# Substitutions in an antibody Fv against a Chloroflexota RNA-binding protein

The starting design was an antibody Fv modelled against the strands of an RNA-binding protein from Chloroflexota, with its heavy chain making most of the contact. The target sequence may represent a single domain.

Target: MVAKEGKMCLAKVYLSTNGQRELLVEEVTSLKIEGKMLHLRTLFGEQKEIAAAVREVDFQNSTITLDKLG

Starting design: VH: QVQLVQSGAEVKKPGSSVKVSCKASGGTLRKQAISWVRQAPGQGLEWMGWILSFGNLENYAQKFQGRVIITADESSNTAYMELNSLKSEDTAVYYCAKNYFRGRGSRPSLGGYYIDIWGQGTMVTVSS VL: DIVLTQTPLSLPVSLGDQASISCRSSQSLLDSDGNTYLHWYLQKPGQSPKLLIYKVSNRYSGVPDRFSGSGSGTDFTLKISRVEAEDLGVYFCSQTRLNDPVTFGAGTKLELK

Modelled complex:
């Protein structure tokens, strides 16, 4: 019996460059800010580090937009 | 009206861990952000971090990196703060507090939040 | 980290006095969205902090109009036009820029002479 878990609190993460917004990760389960680095984990357990700052948090659509640093 | 109710006071030994709970009533933690702030006796306020419930976006003060874990459980409408490897200087009142993020209108670059609702505080005493 | 320096640290008053508390930031608190994320809190003895003013000058719900905030850039002021007994306690300024750790001033104790 596996129907034990409800909906996951996922986010879509976009990377913004010069007014253009590209989807970086569709299903993020964890995003940790550590100085100028962001550490993220996907629904499938992949991990990624990116030099970025948070530009926008959209509570209605559960999306997070980042600005790449450098 | 939203209220944040925290778990009771704790007395801990150095080297142990504490986990403080923060339950929302009169509202939901769904799509909310919760900050944790502590205050040592007779001292000022020290921000520890916050968590956003979707995507588990976490932001921790550098001082607490590696020692603090902030989580949120939407099903129980409760946020948690766990502080590991306790030291006597961790003796403090620990507050949870709700971040209010400005709604969209202009694209907030979204430096826009403030802490508006605070829990009653949880005294954690670390004694040798 | 952004350092907030409050002055004075202690402010003795008589009831009915005007009071003024300063908060100076180590860097501009103006964000790229055009807002300035500087806020004021009051902590009464034995209580949690309560929000008074957000984003420099906006009174939070239920805050009397004798409280006002002003300032820009790095210099900010909280004023109380006529101090009442319920206003006694410790006032903190705080900044909440999204990509910076939240910081607080050391506090200003408003107390009777």
């Amino acid at each position: 019996m596996v129907a034990k878990e409800g909906k996951m609190c996922l986010a879509k993460v976009y990377l913004s460059t010069n007014g253009q917004r590209e989807l970086l990760v569709e299903e993020v389960t964890s995003l940790k800010i550590e100085g100028k680095m962001l550490h993220l984990r996907t629904l499938f357990g992949e991990q990624k580090e990116i030099a970025a700052a948070v530009r926008e948090v959209d509570f209605q659509n559960s999306t997070i937009t980042l600005d790449k640093l450098g | 009206q939203v209220q944040l109710v925290q778990s009771g006071a704790e007395v801990k030994k150095p080297g142990s861990s504490v986990k403080v709970s923060c339950k929302a009533s009169g509202g939901t933690l769904r799509k909310q952000a919760i900050s944790w702030v502590r205050q040592a006796p007779g001292q000022g306020l020290e921000w520890m971090g916050w968590i956003l419930s979707f995507g588990n976006l976490e932001n921790y003060a550098q001082k607490f990196q590696g020692r603090v874990i902030i989580t949120a459980d939407e099903s129980s409408n409760t946020a948690y703060m766990e502080l590991n490897s306790l030291k006597s200087e961790d003796t403090a009142v620990y507050y949870c507090a709700k971040n209010y993020f400005r709604g969209r209108g202009s694209r907030p670059s979204l430096g826009g939040y403030y802490i508006d609702i605070w829990g009653q505080g949880t005294m954690v005493t670390v004694s040798s | 980290d952004i350092v907030l320096t409050q002055t004075p640290l202690s402010l003795p008053v008589s009831l009915g006095d005007q009071a003024s508390i300063s908060c100076r930031s180590s860097q501009s608190l103006l964000d790229s969205d055009g807002n300035t994320y500087l806020h004021w809190y009051l902590q009464k003895p034995g209580q949690s902090p309560k929000l008074l003013i957000y984003k420099v000058s906006n009174r939070y719900s239920g805050v009397p109009d004798r409280f006002s905030g002003s300032g820009s850039g790095t210099d900010f002021t909280l004023k109380i036009s006529r101090v009442e007994a319920e206003d006694l306690g410790v006032y903190f300024c705080s900044q909440t820029r999204l990509n910076d750790p939240v910081t607080f001033g050391a506090g200003t104790k408003l107390e009777l002479k």

Numbering runs sequentially along each chain, and binder residues are marked heavy or light. In CDR-H2, the backbone of heavy G55, N56 and E58 paired with the target strand around L31 and I33. Heavy L57 lay against target L31, I33 and I64, while heavy K31, L52, F54 and F101 gathered around target F59. CDR-H3 also reached target E56 and V57, and CDR-L3 met target A53 and V54.

All structures were computed, and every verdict on binding came from a predicted interface rather than a measurement. Each step was made on, and compared with, the best design so far, called the reference.

## Step 1: heavy S53T

Heavy S53T left predicted affinity about level. Threonine added a methyl group but, like serine, only grazed target C9. Elsewhere, heavy Y60 lost contact with target K32, and heavy L110 with target E56. The starting design remained the reference.

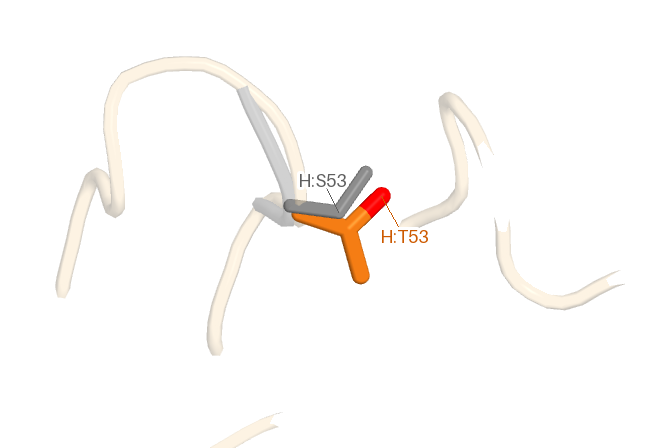
Heavy S53T, with the old side chain gray and the new one orange; target residues, blue in close-ups, are too distant to appear here. These views use one predicted model apiece and draw its polar contacts as dashes; a bond that most other predictions lack is treated as absent in the text.

## Step 2: heavy E58I

Heavy E58I was expected neither to help nor to hurt, and was not kept. Both residues rested against target K32 and formed backbone hydrogen bonds with target L31 and I33. Such bonds need no particular side chain, which may explain why the charge was dispensable.

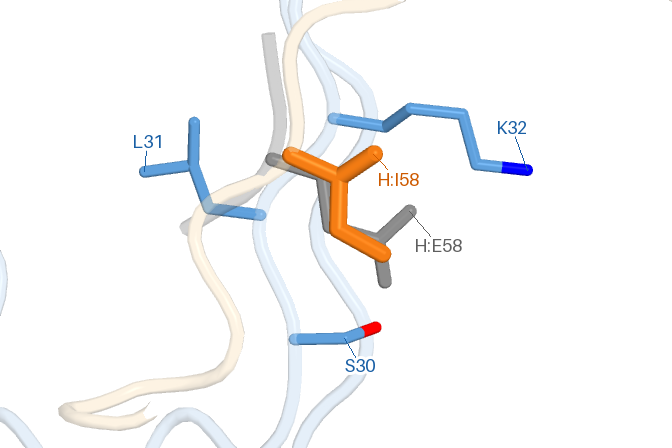
Heavy E58I beside target S30, L31 and K32.

## Step 3: heavy L52V and L110S

With heavy L52V and L110S together, predicted affinity hardly moved. The shorter valine still reached target F59, but the serine gave up leucine's contacts with target E56 and V57. Heavy F54 gained contact with target I64, possibly offsetting that loss. Neither substitution was retained.

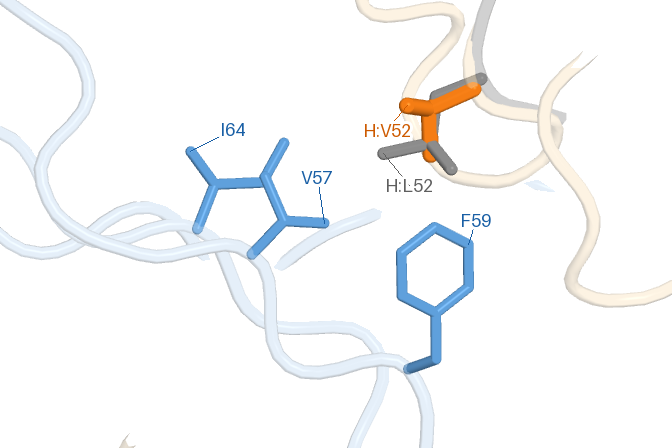
Heavy L52V with target V57, F59 and I64.

## Step 4: heavy P108I

Predicted affinity rose sharply with heavy P108I, which became the reference. The CDR-H3 proline had only brushed target E56. Isoleucine made a backbone hydrogen bond with target V57 and leaned on target F59. Proline lacks an amide hydrogen and restricts the backbone, so replacing it plausibly let the loop pair with the target strand.

The pose also shifted. Heavy L57 reached target V54, and heavy Y60 and Q65 gained hydrogen bonds to target I33 and E34, respectively. Heavy F54 left target V57 and S62, and heavy F101 left target F59.

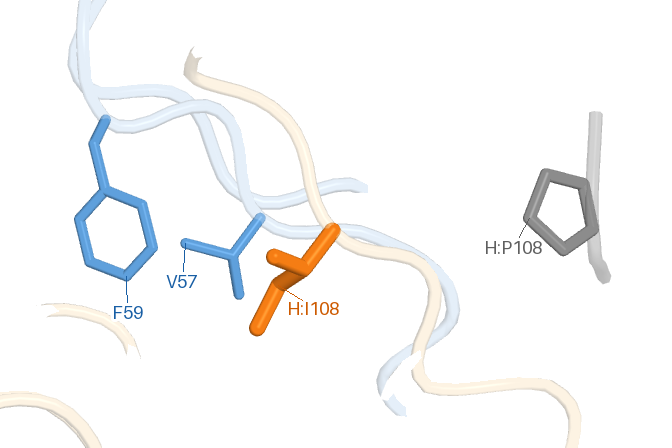
Heavy P108I with target V57 and F59, the old binder overlaid on the new pose.

## Step 5: heavy L57I and G111D

Heavy L57I and G111D were expected to help, and both entered the reference. The isoleucine kept leucine's contacts with target L31 and I33 but exchanged target V54 for I64. The aspartate, like glycine before it, lay at the fringe of target R55, and also approached target V54.

Heavy F54 returned to target V57 and S62, and heavy G55 bonded to the backbone of target L31, while light S32 and N99 lost hydrogen bonds. Better hydrophobic fit or attraction to the arginine could have contributed, but neither substitution was tried alone.

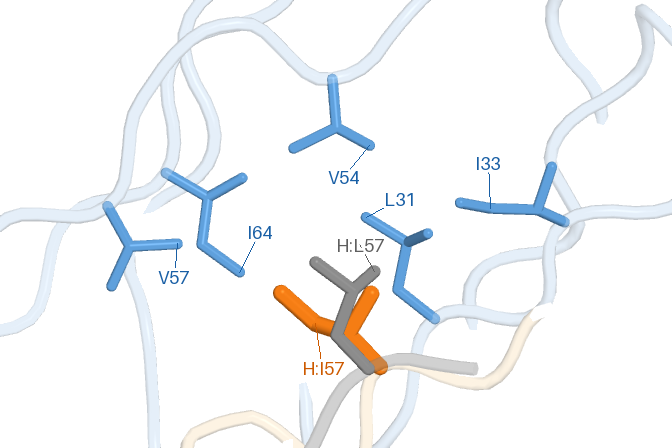
Heavy L57I among target L31, I33, V54, V57 and I64.

## Step 6: light N99D

Light N99D made little difference to predicted affinity and was dropped. By now this CDR-L3 position only skimmed target K36, A53 and L69. Aspartate did the same, forming no salt bridge with the lysine.

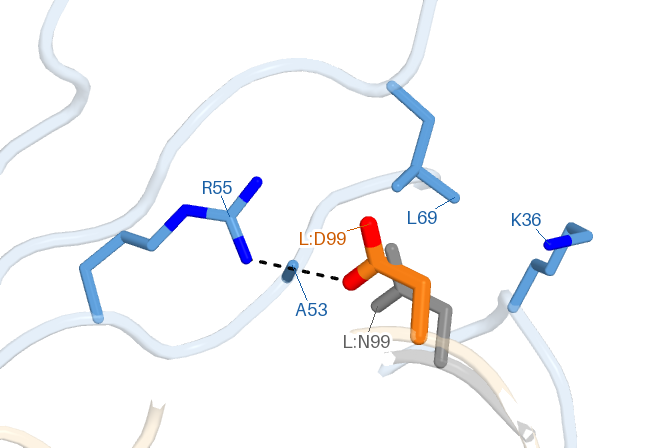
Light N99D near target K36, A53, R55 and L69.

## Step 7: heavy L110I

Predicted affinity held steady after heavy L110I. Isoleucine preserved the contacts with target V54 and V57 and the backbone bond to target R55, and added contact with target E56. Either aliphatic shape seemed to suit this patch, and the reference kept leucine.

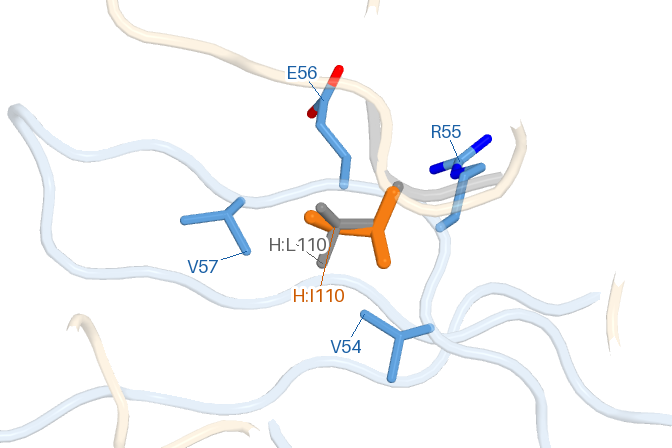
Heavy L110I against target V54, R55, E56 and V57.

## Step 8: heavy K31D

The charge reversal heavy K31D left predicted affinity much as it was. Lysine and aspartate both touched target F59 from CDR-H1, suggesting that charge mattered little beside this ring. The reference was unchanged.

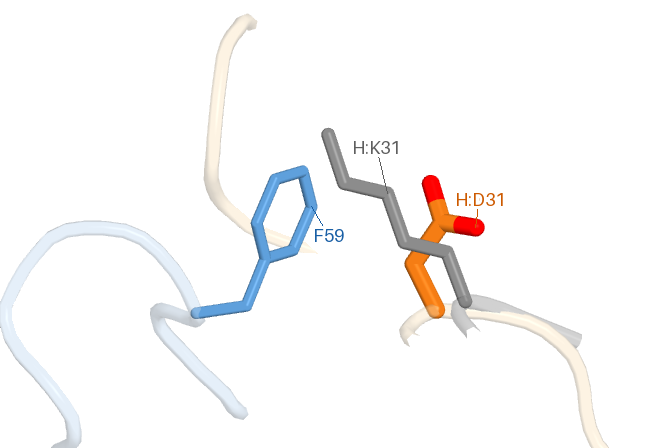
Heavy K31D beside target F59.

## Step 9: heavy S53G

Heavy S53G had no clear effect on predicted affinity and was not carried forward. Neither residue held a lasting contact with the target. Their neighbours rearranged in ways that may have cancelled out: heavy F54 left target C9, V57 and F59, while heavy L52 reached target F59 and heavy N56 reached target M8.

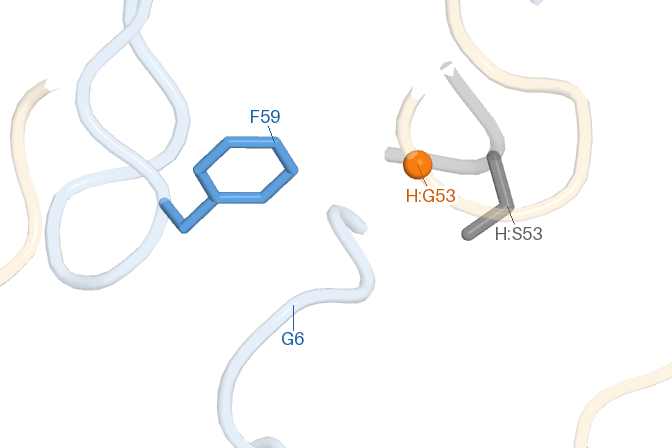
Heavy S53G with target G6 and F59.

## Step 10: heavy L52N and N56S

Predicted affinity fell with heavy L52N and N56S, so both were discarded. Heavy position 52 traded a glancing contact with target V57 for one with target G6. Serine at heavy 56 kept the backbone bond to target L31 and met target M8, but lost asparagine's hydrogen bond to target T29 and its contact with target S30.

Heavy F54 moved from target C9, V57 and F59 to target G6 and K7. The loop may have been less well seated, although heavy F54 had lost the same contacts without penalty in step 9. Neither substitution could be blamed individually.

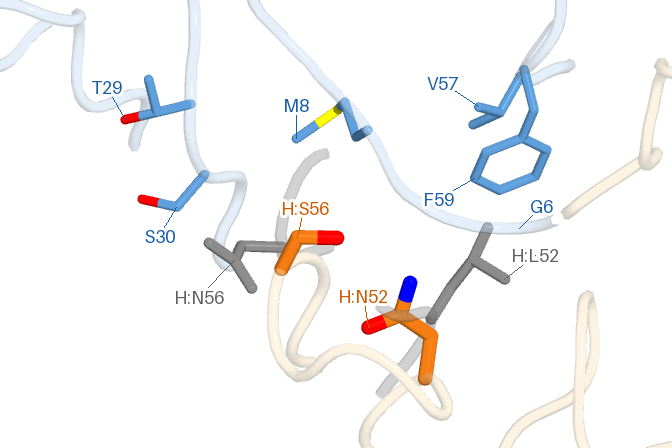
Heavy L52N and N56S with target G6, M8, T29, S30, V57 and F59.

## Step 11: heavy W50F and S106P

Combining heavy W50F and S106P gave roughly the same predicted affinity, and the reference stood. The smaller ring at heavy 50 almost lost touch with target I33. Proline gave up serine's hydrogen bond to target D58 but kept the contact with target Q60 and the backbone bond to target F59, presumably through its carbonyl oxygen.

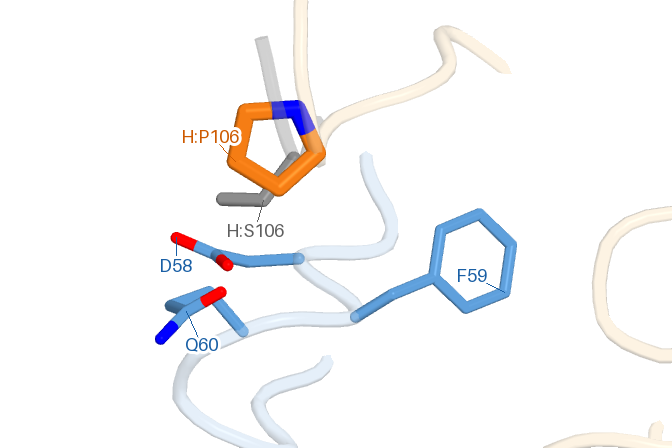
Heavy S106P beside target D58, F59 and Q60.

## Step 12: light N99R

Light N99R was predicted to be about neutral and was not adopted. The longer arginine settled against target A53 and L69, which asparagine had scarcely reached. The contacts did not explain why this brought no gain.

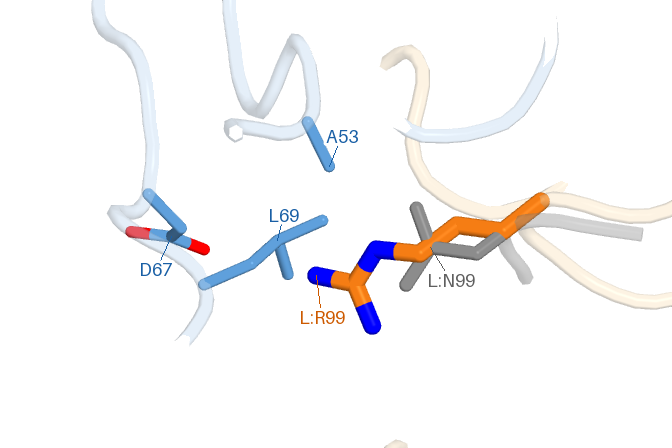
Light N99R with target A53, D67 and L69.

## Step 13: heavy E58D and L110Y

Heavy E58D and L110Y together were expected to hurt badly, and neither was kept. Aspartate retained the backbone bonds to target L31 and I33 and even gained a salt bridge with target K32. Tyrosine kept the contact with target V54 and the backbone bond to target R55, but lost target V57.

A bulky ring may have fitted poorly where leucine and isoleucine were accommodated, as serine had been in the earlier pose. However, the paired change left the cause unresolved.

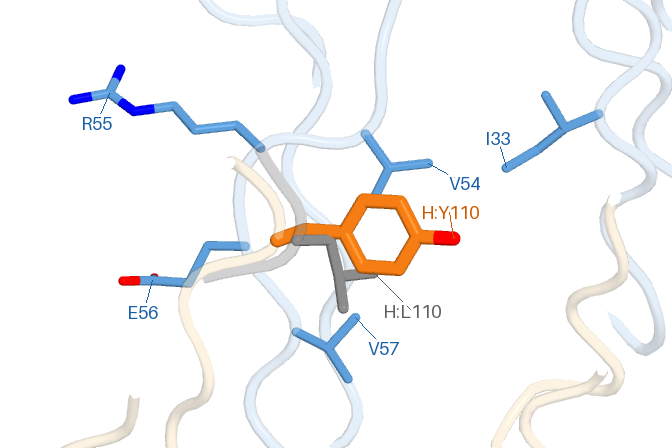
Heavy L110Y with target I33, V54, R55, E56 and V57.

## Step 14: heavy I57F

Predicted affinity decreased steeply with heavy I57F, so isoleucine stayed. The ring still touched target L31 and I64 but exchanged target I33 for V57, and heavy N56 lost its hydrogen bond to target T29. Phenylalanine was probably too large or too flat for a site that had accepted leucine and isoleucine.

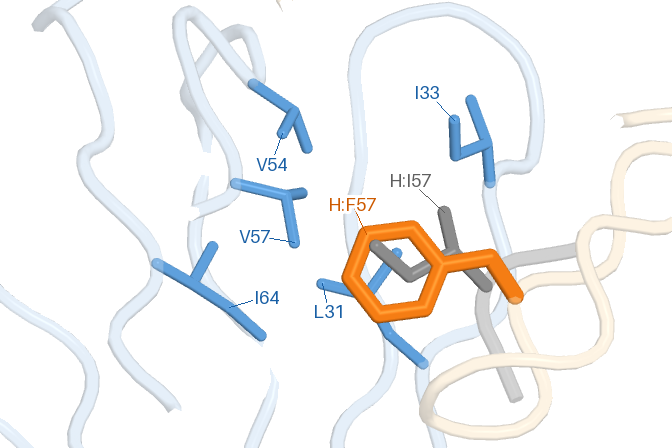
Heavy I57F among target L31, I33, V54, V57 and I64.

## Step 15: heavy G55F

Heavy G55F increased predicted affinity and joined the reference. Glycine had offered only a backbone bond to target L31. In its place, phenylalanine nestled among target A11, V57, D58, F59, S62 and I64.

Heavy F54 withdrew from target V57 and S62, while heavy L52 gained target F59 and heavy I108 gained target V57. Covering this largely hydrophobic surface apparently outweighed the loss of glycine's bond and of the one from heavy N56 to target T29.

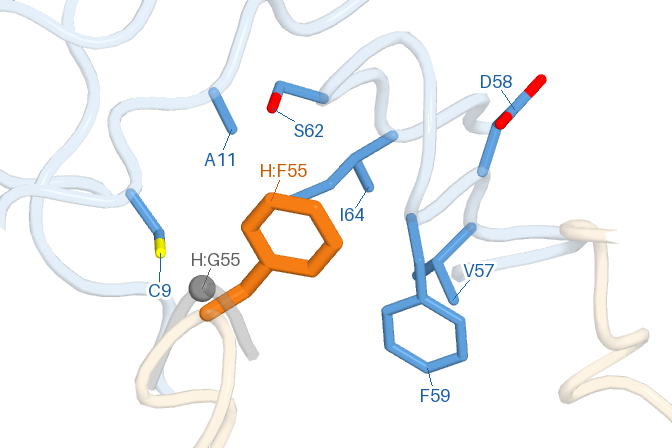
Heavy G55F among target C9, A11, V57, D58, F59, S62 and I64.

## Step 16: heavy S109G

Predicted affinity was essentially unchanged by heavy S109G, which was left out. Serine and glycine both made only marginal contact with target R55 and E56, so the hydroxyl probably contributed little.

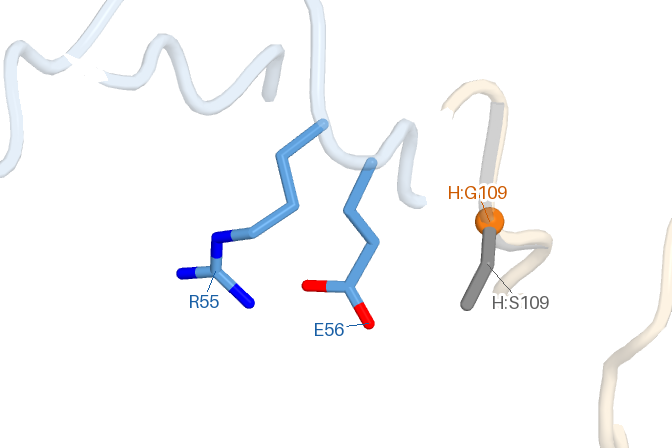
Heavy S109G near target R55 and E56.

## The final design

The best design was the reference from step 15, carrying heavy G55F, L57I, P108I and G111D. Its predicted affinity was far above that of the start, and its interface was modelled with confidence.

Final design: VH: QVQLVQSGAEVKKPGSSVKVSCKASGGTLRKQAISWVRQAPGQGLEWMGWILSFFNIENYAQKFQGRVIITADESSNTAYMELNSLKSEDTAVYYCAKNYFRGRGSRISLDGYYIDIWGQGTMVTVSS VL: DIVLTQTPLSLPVSLGDQASISCRSSQSLLDSDGNTYLHWYLQKPGQSPKLLIYKVSNRYSGVPDRFSGSGSGTDFTLKISRVEAEDLGVYFCSQTRLNDPVTFGAGTKLELK

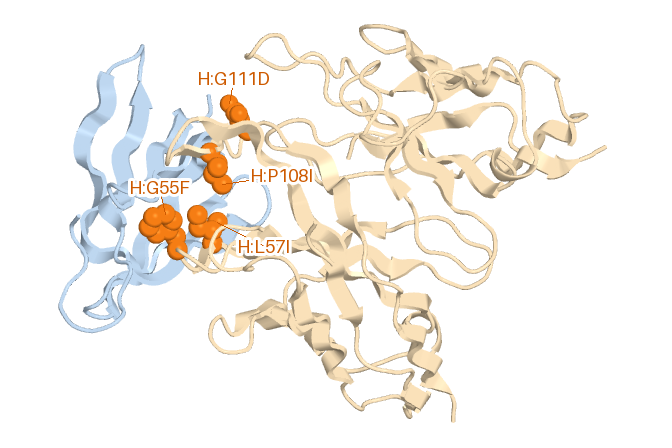
The whole final complex, with the target pale blue, the binder pale orange and side chains that differ from the start as orange spheres.

## What this target wanted from a binder

The predictions favored backbone pairing along exposed target strands. Heavy N56, E58 and Y60 paired with target L31 and I33, while heavy S106, I108 and L110 paired with target F59, V57 and R55. The largest predicted gain came at heavy 108, where isoleucine supplied both a free backbone amide and a hydrophobic side chain.

They also favored hydrophobic residues matched to the available space: an aromatic ring at heavy 55 for the surface around target A11, V57, F59 and I64, and branched aliphatic side chains at heavy 57 and 110. Aspartate at heavy 111 may have suited target R55, though its own contribution was never isolated. The single substitutions at heavy 31, 53, 58 and 109 and light 99 mattered little.

The predictions argued against proline at heavy 108, although it was tolerated at heavy 106, and against phenylalanine at heavy 57. They also disfavored heavy L52N combined with N56S, and heavy E58D combined with L110Y, despite that pair's new salt bridge.